User: A tyrosine on the target, a DUF1643 domain-containing protein from Halobacteria, is surrounded by side chains from an 82-residue minibinder. How do the two fit together?

Target: MSDTPLRDNRRDAVLSDCGEYRYRLSRTWNASKPTVAFVMLNPSTADDVDDDPTIRRCRGFAEDWGYGSIVVANLFAMRSSEPEALHDHPDPVGPENDDHLRAVCEEAEQVVAAWGAKGSFKDRALEVAALLEDELYALETTKAGHPSHPLYLPSGLEPEPWDSSVLEDGDSE

Starting binder: QHPTARAITAVFRYLGENGDDGKHAEQLADYREQLDAIVRAGREHSPAMRELREKMISFVEKSYPGHLSDPELAAILAELRQ

Advisor: The structures and binding outcomes here are all computed predictions, not measurements. That tyrosine, Tyr152, meets binder Phe12 and Leu15 in helix 1, Asp20 in the following loop and Leu28 in helix 2. Helix 2 also faces target Pro53, Arg56 and Arg57. Each step is compared with the incumbent, the best design so far.

User: In binder helix 2, Glu26 touches target Pro53 and forms a salt bridge with Arg56, while Arg32 lies against target Arg57 and Pro154 and hydrogen-bonds to the Leu153 backbone. How does Glu26→His/Arg32→Pro affect the bound state?

Advisor: It is predicted to be destabilised. Both new residues only graze the target, and the binder shifts. The lost salt bridge and proline's tendency to disrupt helices may both contribute.

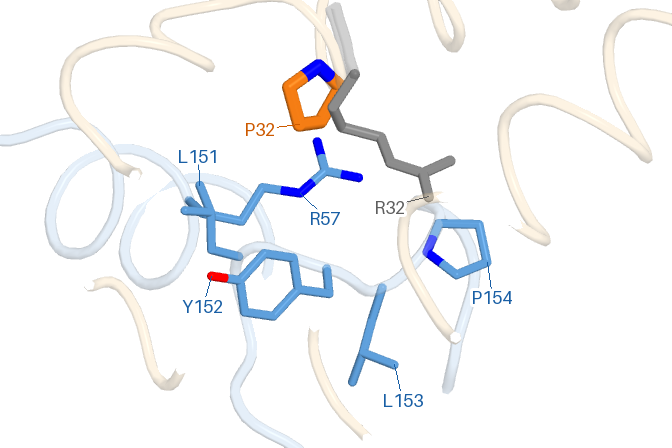
Arg32→Pro near target Arg57 and Pro154, with the old side chain gray, the new one orange and target residues blue. Throughout, dashed lines are the polar contacts of just the one model drawn; only those that persist from model to model count as bonds in the text.

User: Binder Phe12 rests on target Tyr152, and binder Glu26 pairs with target Arg56. Does Phe12→Gly/Glu26→Tyr make the binder stick better?

Advisor: No, predicted binding is far worse. Tyr26 touches target Pro53 without a salt bridge. Gly12 scarcely reaches target Tyr152, and binder Leu15 and Asp20 stop packing there, suggesting that the phenyl ring supports this cluster.

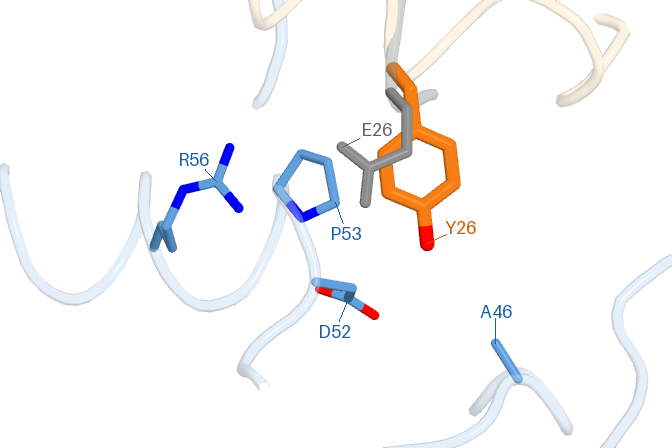
Glu26→Tyr beside target Pro53 and Arg56.

User: In binder helix 1, Arg13 pairs with target Glu140, and Gly16 brushes target Ala117 and Tyr152. With Arg13→Lys/Gly16→Gln, would the binder hold on more firmly?

Advisor: No, about as firmly as before in the prediction, so the incumbent stays. Lysine keeps the salt bridge. Gln16 touches target Thr142 and Tyr152 and hydrogen-bonds to Ser148, but binder Leu15 leaves the tyrosine, perhaps offsetting the gain.

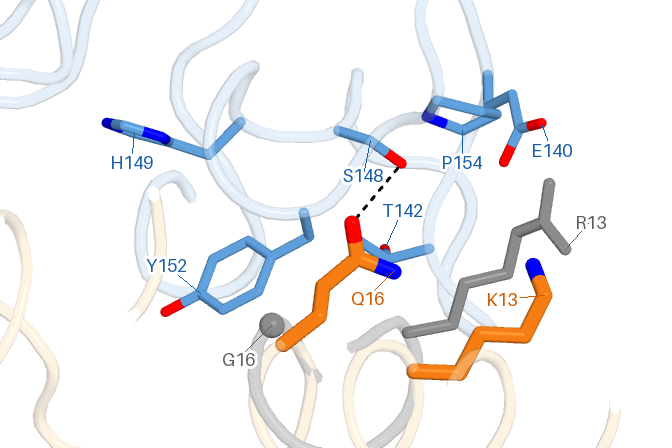
Arg13→Lys/Gly16→Gln near target Glu140, Thr142, Ser148 and Tyr152.

User: Should Gly16→Tyr, at that same light contact with target Ala117 and Tyr152, be avoided?

Advisor: Yes, predicted binding drops sharply. The ring meets target His149 and Tyr152, but binder Leu15 loses its packing and binder Glu17 its hydrogen bond to the target Lys143 backbone. A rigid ring probably crowds a space that flexible glutamine can fit.

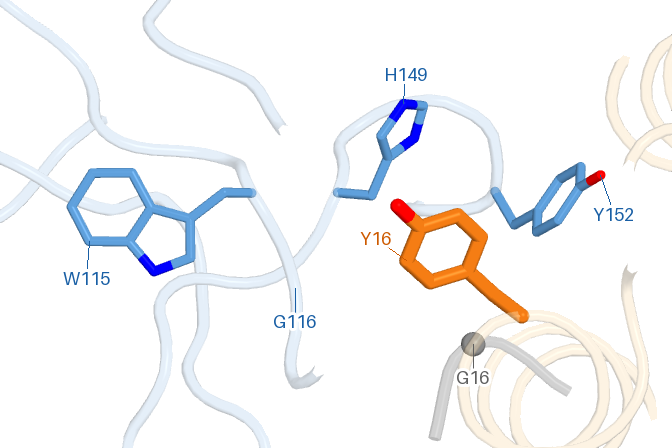
Gly16→Tyr near target His149 and Tyr152.

User: Binder Thr9, in helix 1, has no lasting contact, while Glu26 meets target Pro53 and Arg56. Suppose Thr9→Asn/Glu26→Phe is introduced. What happens to binding?

Advisor: It is predicted to improve, and this becomes the incumbent. Asn9 grazes target Pro154, and Phe26 rests on target Pro53 without the salt bridge. Aromatic rings often suit proline, but the contacts do not clearly explain the gain, and neither change can be credited alone.

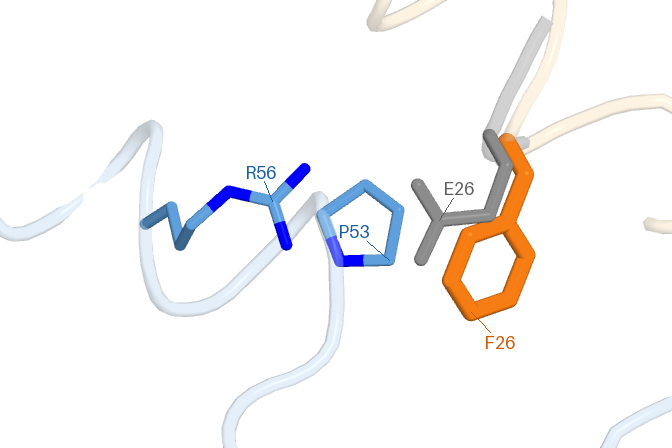
Glu26→Phe beside target Pro53 and Arg56.

User: Binder Glu17, in helix 1, touches target Thr142 and Lys143, bonding to the latter's backbone, and Leu28 meets target Tyr152. Is Glu17→Asp/Leu28→Met likely to reinforce the interaction?

Advisor: No, it is expected to undermine it. Both residues keep their packing partners, but Asp17 lacks the hydrogen bond, plausibly because it is one carbon shorter. Methionine may also carry a cost.

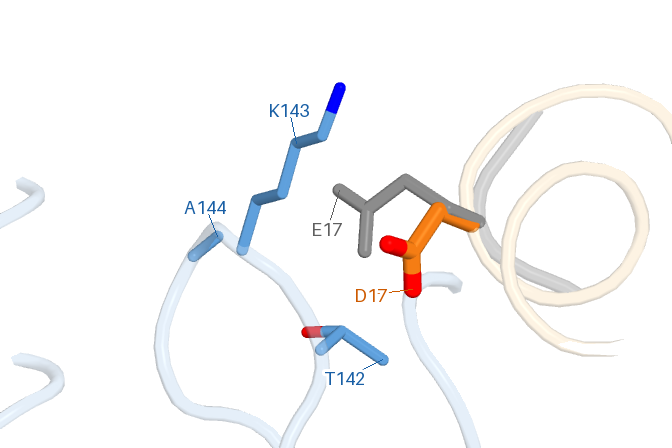
Glu17→Asp beside target Thr142 and Lys143.

User: Binder Leu28 sits on target Tyr152, and Arg32 lies along target Arg57, Leu153 and Pro154. How would you characterise the impact of Leu28→Asp/Arg32→Ala on the bound state?

Advisor: The modelled bound state is greatly destabilised, and the binder cannot be placed reliably. Putting a charge into a hydrophobic contact while removing arginine's long side chain is a plausible cause.

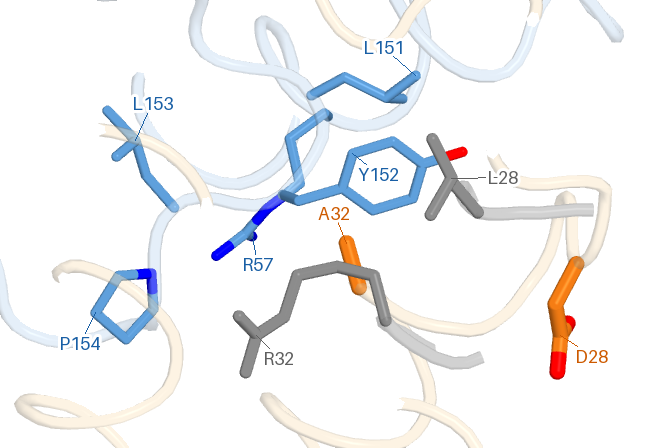
Leu28→Asp/Arg32→Ala with target Arg57, Tyr152 and Pro154.

User: Binder Ala29, in helix 2, touches only target Pro53. Does Ala29→Leu make the binder stick better?

Advisor: Yes, predicted binding improves, and Leu29 joins Asn9 and Phe26 in the incumbent. It reaches target Pro53, Arg56 and Arg57, and binder Ala25 also settles against the proline. Leucine probably fills space that alanine leaves open, since the carbon stems of arginines offer a nonpolar surface.

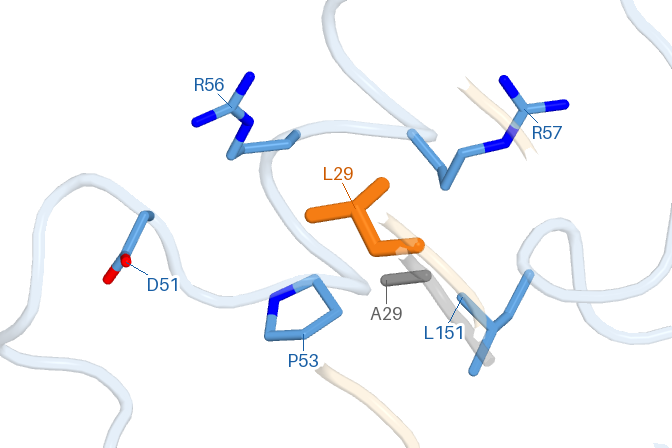
Ala29→Leu among target Pro53, Arg56, Arg57 and Leu151.

User: The binder's loop residue Asp20 touches and hydrogen-bonds to target Tyr152, while Arg32 meets target Arg57, Pro154 and the Leu153 backbone. Would Asp20→Leu/Arg32→Gly give a firmer hold?

Advisor: No, the predicted hold is far less firm, with no dependable bound arrangement. Leucine's side chain cannot hydrogen-bond, and glycine removes packing and may loosen the helix, so either could be responsible.

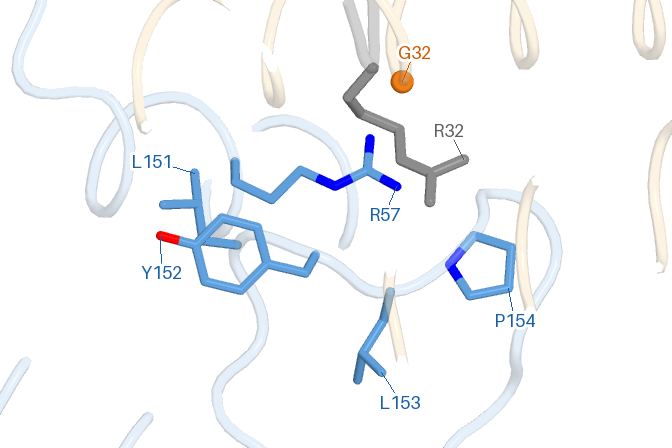
Arg32→Gly with target Arg57, Leu153 and Pro154.

User: Starting from those same contacts, should Asp20→Tyr/Arg32→Asp be avoided?

Advisor: Yes, computed binding falls steeply, and the binder's placement is again uncertain. Aspartate might seem a natural partner for target Arg57, but it is probably too short to replace arginine's packing. The bulky tyrosine in the loop could also interfere.

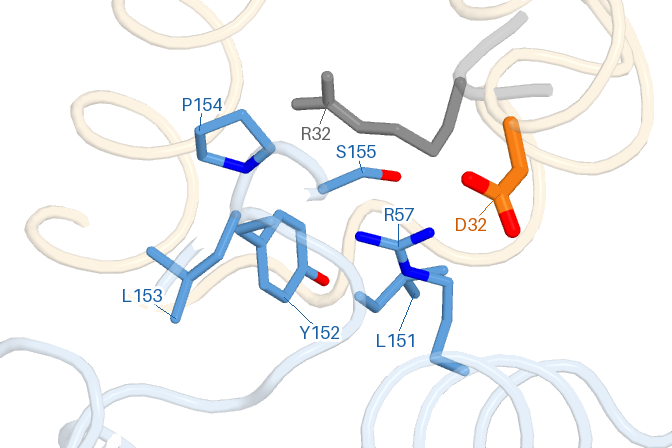
Arg32→Asp, with the variant laid onto the earlier design's pose, near target Arg57, Pro154 and Ser155.

User: Binder Phe26 rests on target Pro53, and Leu28 on target Leu151 and Tyr152. Suppose Phe26→Glu/Leu28→Ile is introduced. What happens to binding?

Advisor: It is expected to improve, and the incumbent now carries Asn9, Ile28 and Leu29, with Glu26 restored. The salt bridge to target Arg56 returns, Ile28 keeps both partners, and binder Leu29 gains target Leu151. Charge pairing, a closer hydrophobic fit or both may account for it.

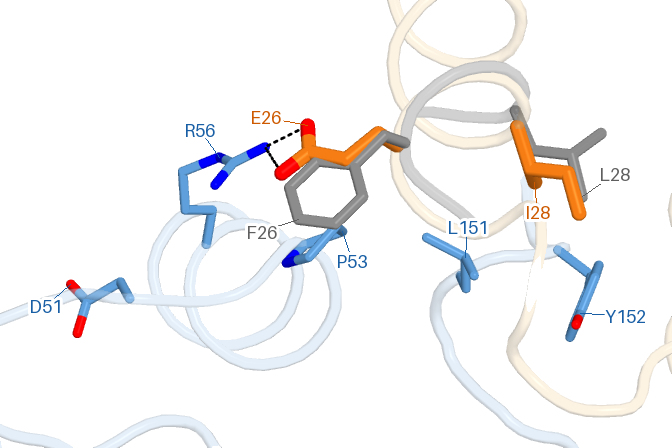
Phe26→Glu/Leu28→Ile near target Pro53, Arg56, Leu151 and Tyr152.

User: Binder Phe12 contacts target Tyr152, and Glu26 again pairs with target Arg56. Is the interaction likely to be reinforced by Phe12→Ile/Glu26→Met?

Advisor: No, it is predicted to be badly undermined. Met26 touches target Pro53 but forms no salt bridge. Ile12 still meets target Tyr152, though binder Leu15 no longer does, so both patches may suffer.

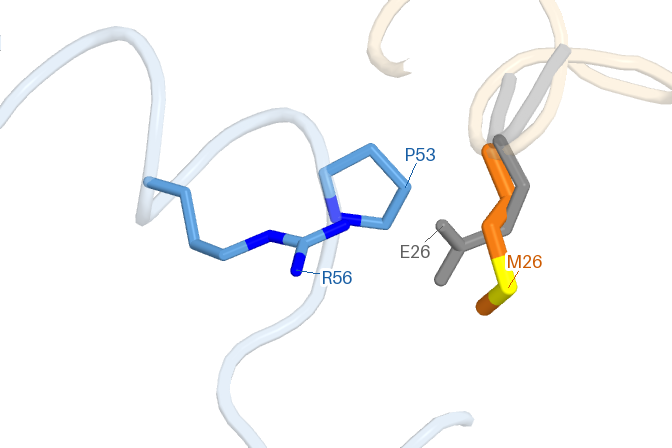
Glu26→Met beside target Pro53 and Arg56.

User: Binder Arg32 lies against target Leu153, Pro154 and the like-charged Arg57. What does Arg32→Pro alone do to the bound state?

Advisor: It is strongly destabilised in the prediction. Pro32 only skims target Arg57 and Leu151, and binder Glu26, Ile28 and Leu29 each lose a contact. Lost packing and a distorted helix probably outweigh any relief from charge repulsion.

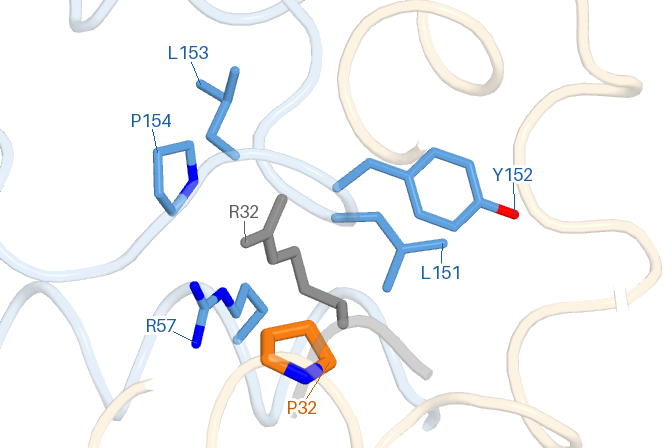
Arg32→Pro near target Arg57, Leu151, Leu153 and Pro154.

User: Binder Glu17 engages target Thr142 and Lys143, and Leu29 spans target Pro53, Arg56, Arg57 and Leu151. Does Glu17→Leu/Leu29→Asn help the binder stick?

Advisor: No, it makes predicted binding much worse. Leu17 finds no stable partner, and Asn29 retains only target Pro53. The chemistry seems mismatched twice, with a nonpolar group at a hydrogen-bonding site and a polar one on a nonpolar surface.

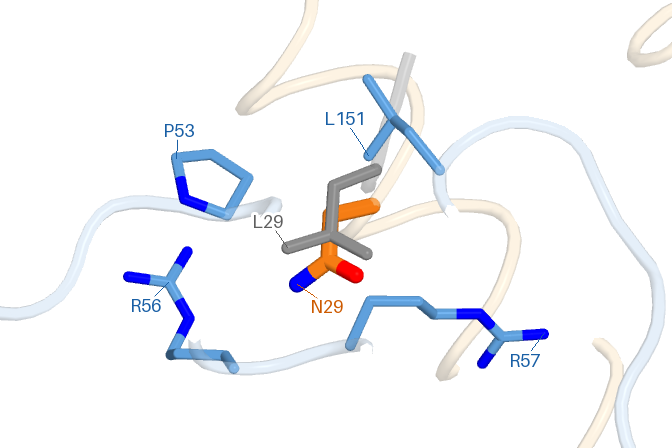
Leu29→Asn among target Pro53, Arg56, Arg57 and Leu151.

User: Binder Glu26 touches target Pro53 and pairs with Arg56. With Glu26→Arg, would the binder hold on more firmly?

Advisor: No, far less firmly, as modelled. Arg26 puts a positive charge beside target Arg56, and binder Glu17 loses its grip on target Lys143. Repulsion is a likelier cause than the missing salt bridge alone, since an earlier incumbent accommodates uncharged phenylalanine here.

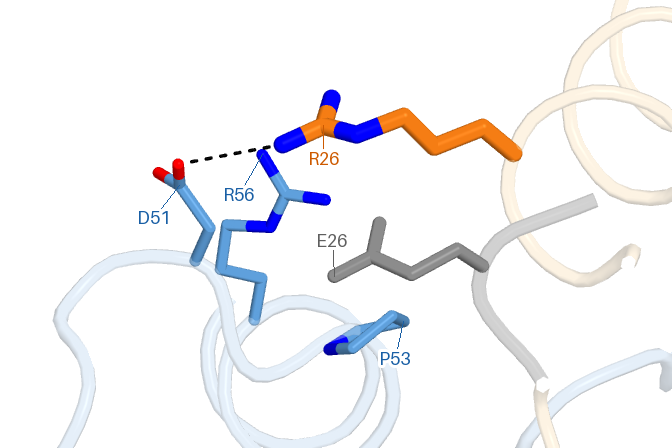
Glu26→Arg near target Asp51, Pro53 and Arg56.

User: Binder Phe12 leans on target Tyr152, which binder Gly16 only brushes. Should Phe12→Leu/Gly16→Tyr be avoided?

Advisor: Yes, predicted binding drops. Leu12 hardly reaches target Tyr152, while Tyr16 meets target Leu151 and Tyr152 and hydrogen-bonds to His149. Binder Glu17 trades its bond to target Lys143 for one to Tyr152, and binder Leu15 loses contact. The new contacts apparently fail to repay those displaced.

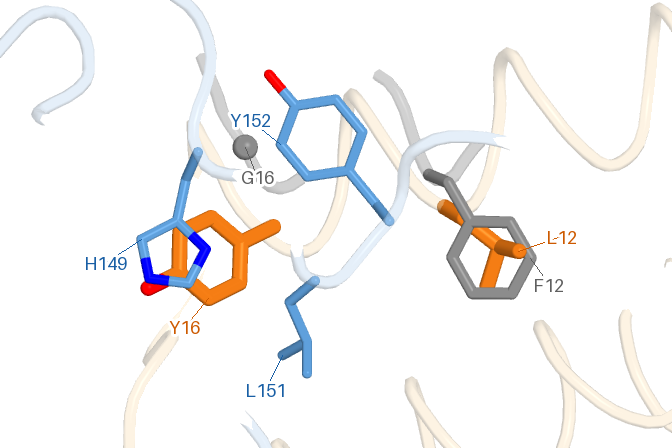
Phe12→Leu/Gly16→Tyr near target His149, Leu151 and Tyr152.

User: Binder Arg13 pairs with target Glu140, and Leu29 covers target Pro53, Arg56, Arg57 and Leu151. Suppose Arg13→Lys/Leu29→Ala is introduced. What happens to binding?

Advisor: It is predicted to weaken. Lys13 swaps the salt bridge for a hydrogen bond to the target Thr141 backbone, and Ala29 reaches only target Pro53. Leucine's earlier benefit on its own suggests that lost packing matters, though lysine may contribute.

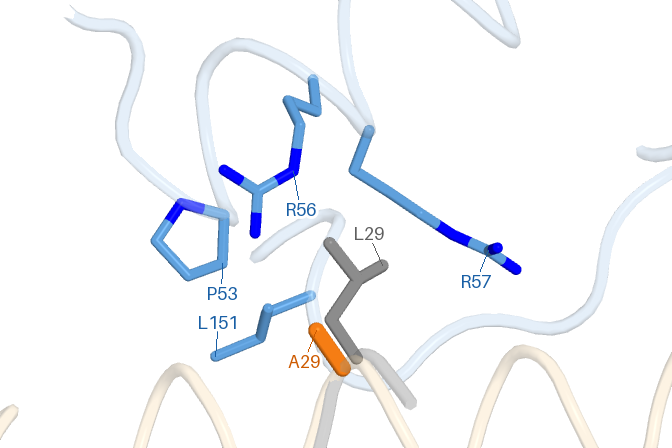
Leu29→Ala among target Pro53, Arg56, Arg57 and Leu151.

User: Binder Phe12 sits against target Tyr152. Is Phe12→Ile by itself likely to reinforce the interaction?

Advisor: No, it is expected to undermine it severely. Ile12 still touches the tyrosine, but binder Leu15 loses that contact. A branched aliphatic side chain seems a poor substitute for the broad, flat ring.

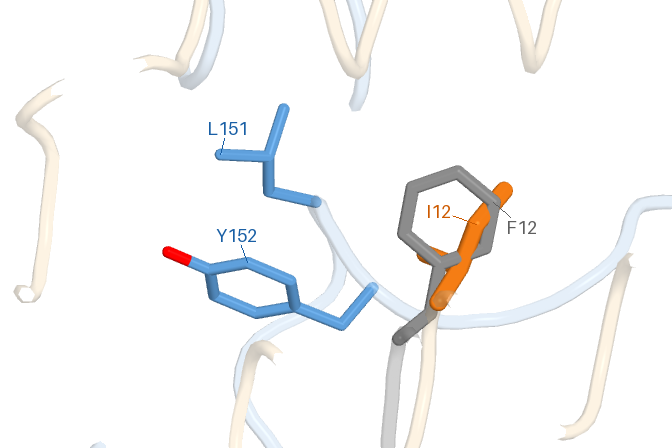
Phe12→Ile beside target Leu151 and Tyr152.

User: Which design ranks best overall?

Advisor: The incumbent carrying Thr9→Asn/Leu28→Ile/Ala29→Leu is predicted to bind far better than the start, with a confidently modelled interface.

Final binder: QHPTARAINAVFRYLGENGDDGKHAEQILDYREQLDAIVRAGREHSPAMRELREKMISFVEKSYPGHLSDPELAAILAELRQ

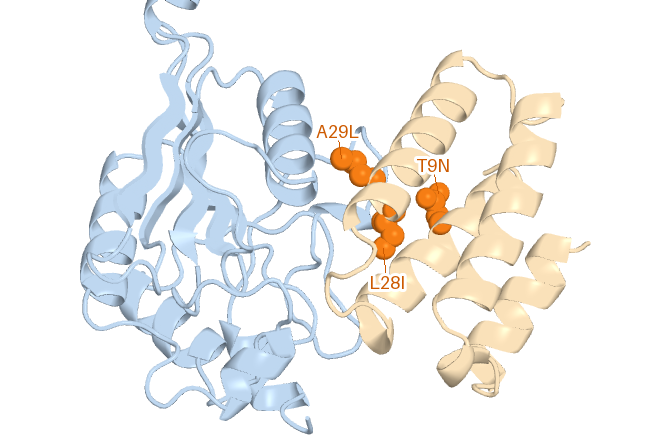
The whole final complex, with the target pale blue, the binder pale orange and side chains that differ from the start as orange spheres.

User: What does this target want from a binder?

Advisor: The predictions favor enclosing target Tyr152 with an aromatic ring at binder position 12 and hydrophobic side chains at 15 and 28. In helix 2, they favor leucine at 29, across target Pro53, Arg56, Arg57 and Leu151, and a long arginine at 32, despite the nearby positive charge. Binder position 26 suits glutamate, although phenylalanine appears tolerated.

Around this core, the favored design pairs binder Arg13, Asp36 and Glu72 with target Glu140, Arg57 and Lys143, respectively, and keeps hydrogen bonds from binder Glu17 and Asp20. None of these is tested alone, nor are binder Asn9 and Ile28.

The predictions argue against isoleucine at binder position 12, tyrosine at 16, arginine at 26 and proline at 32. Paired changes also caution against other smaller residues at 12 or 32, a negative charge at 28, a small or polar residue at 29, and replacing Glu17 or Asp20.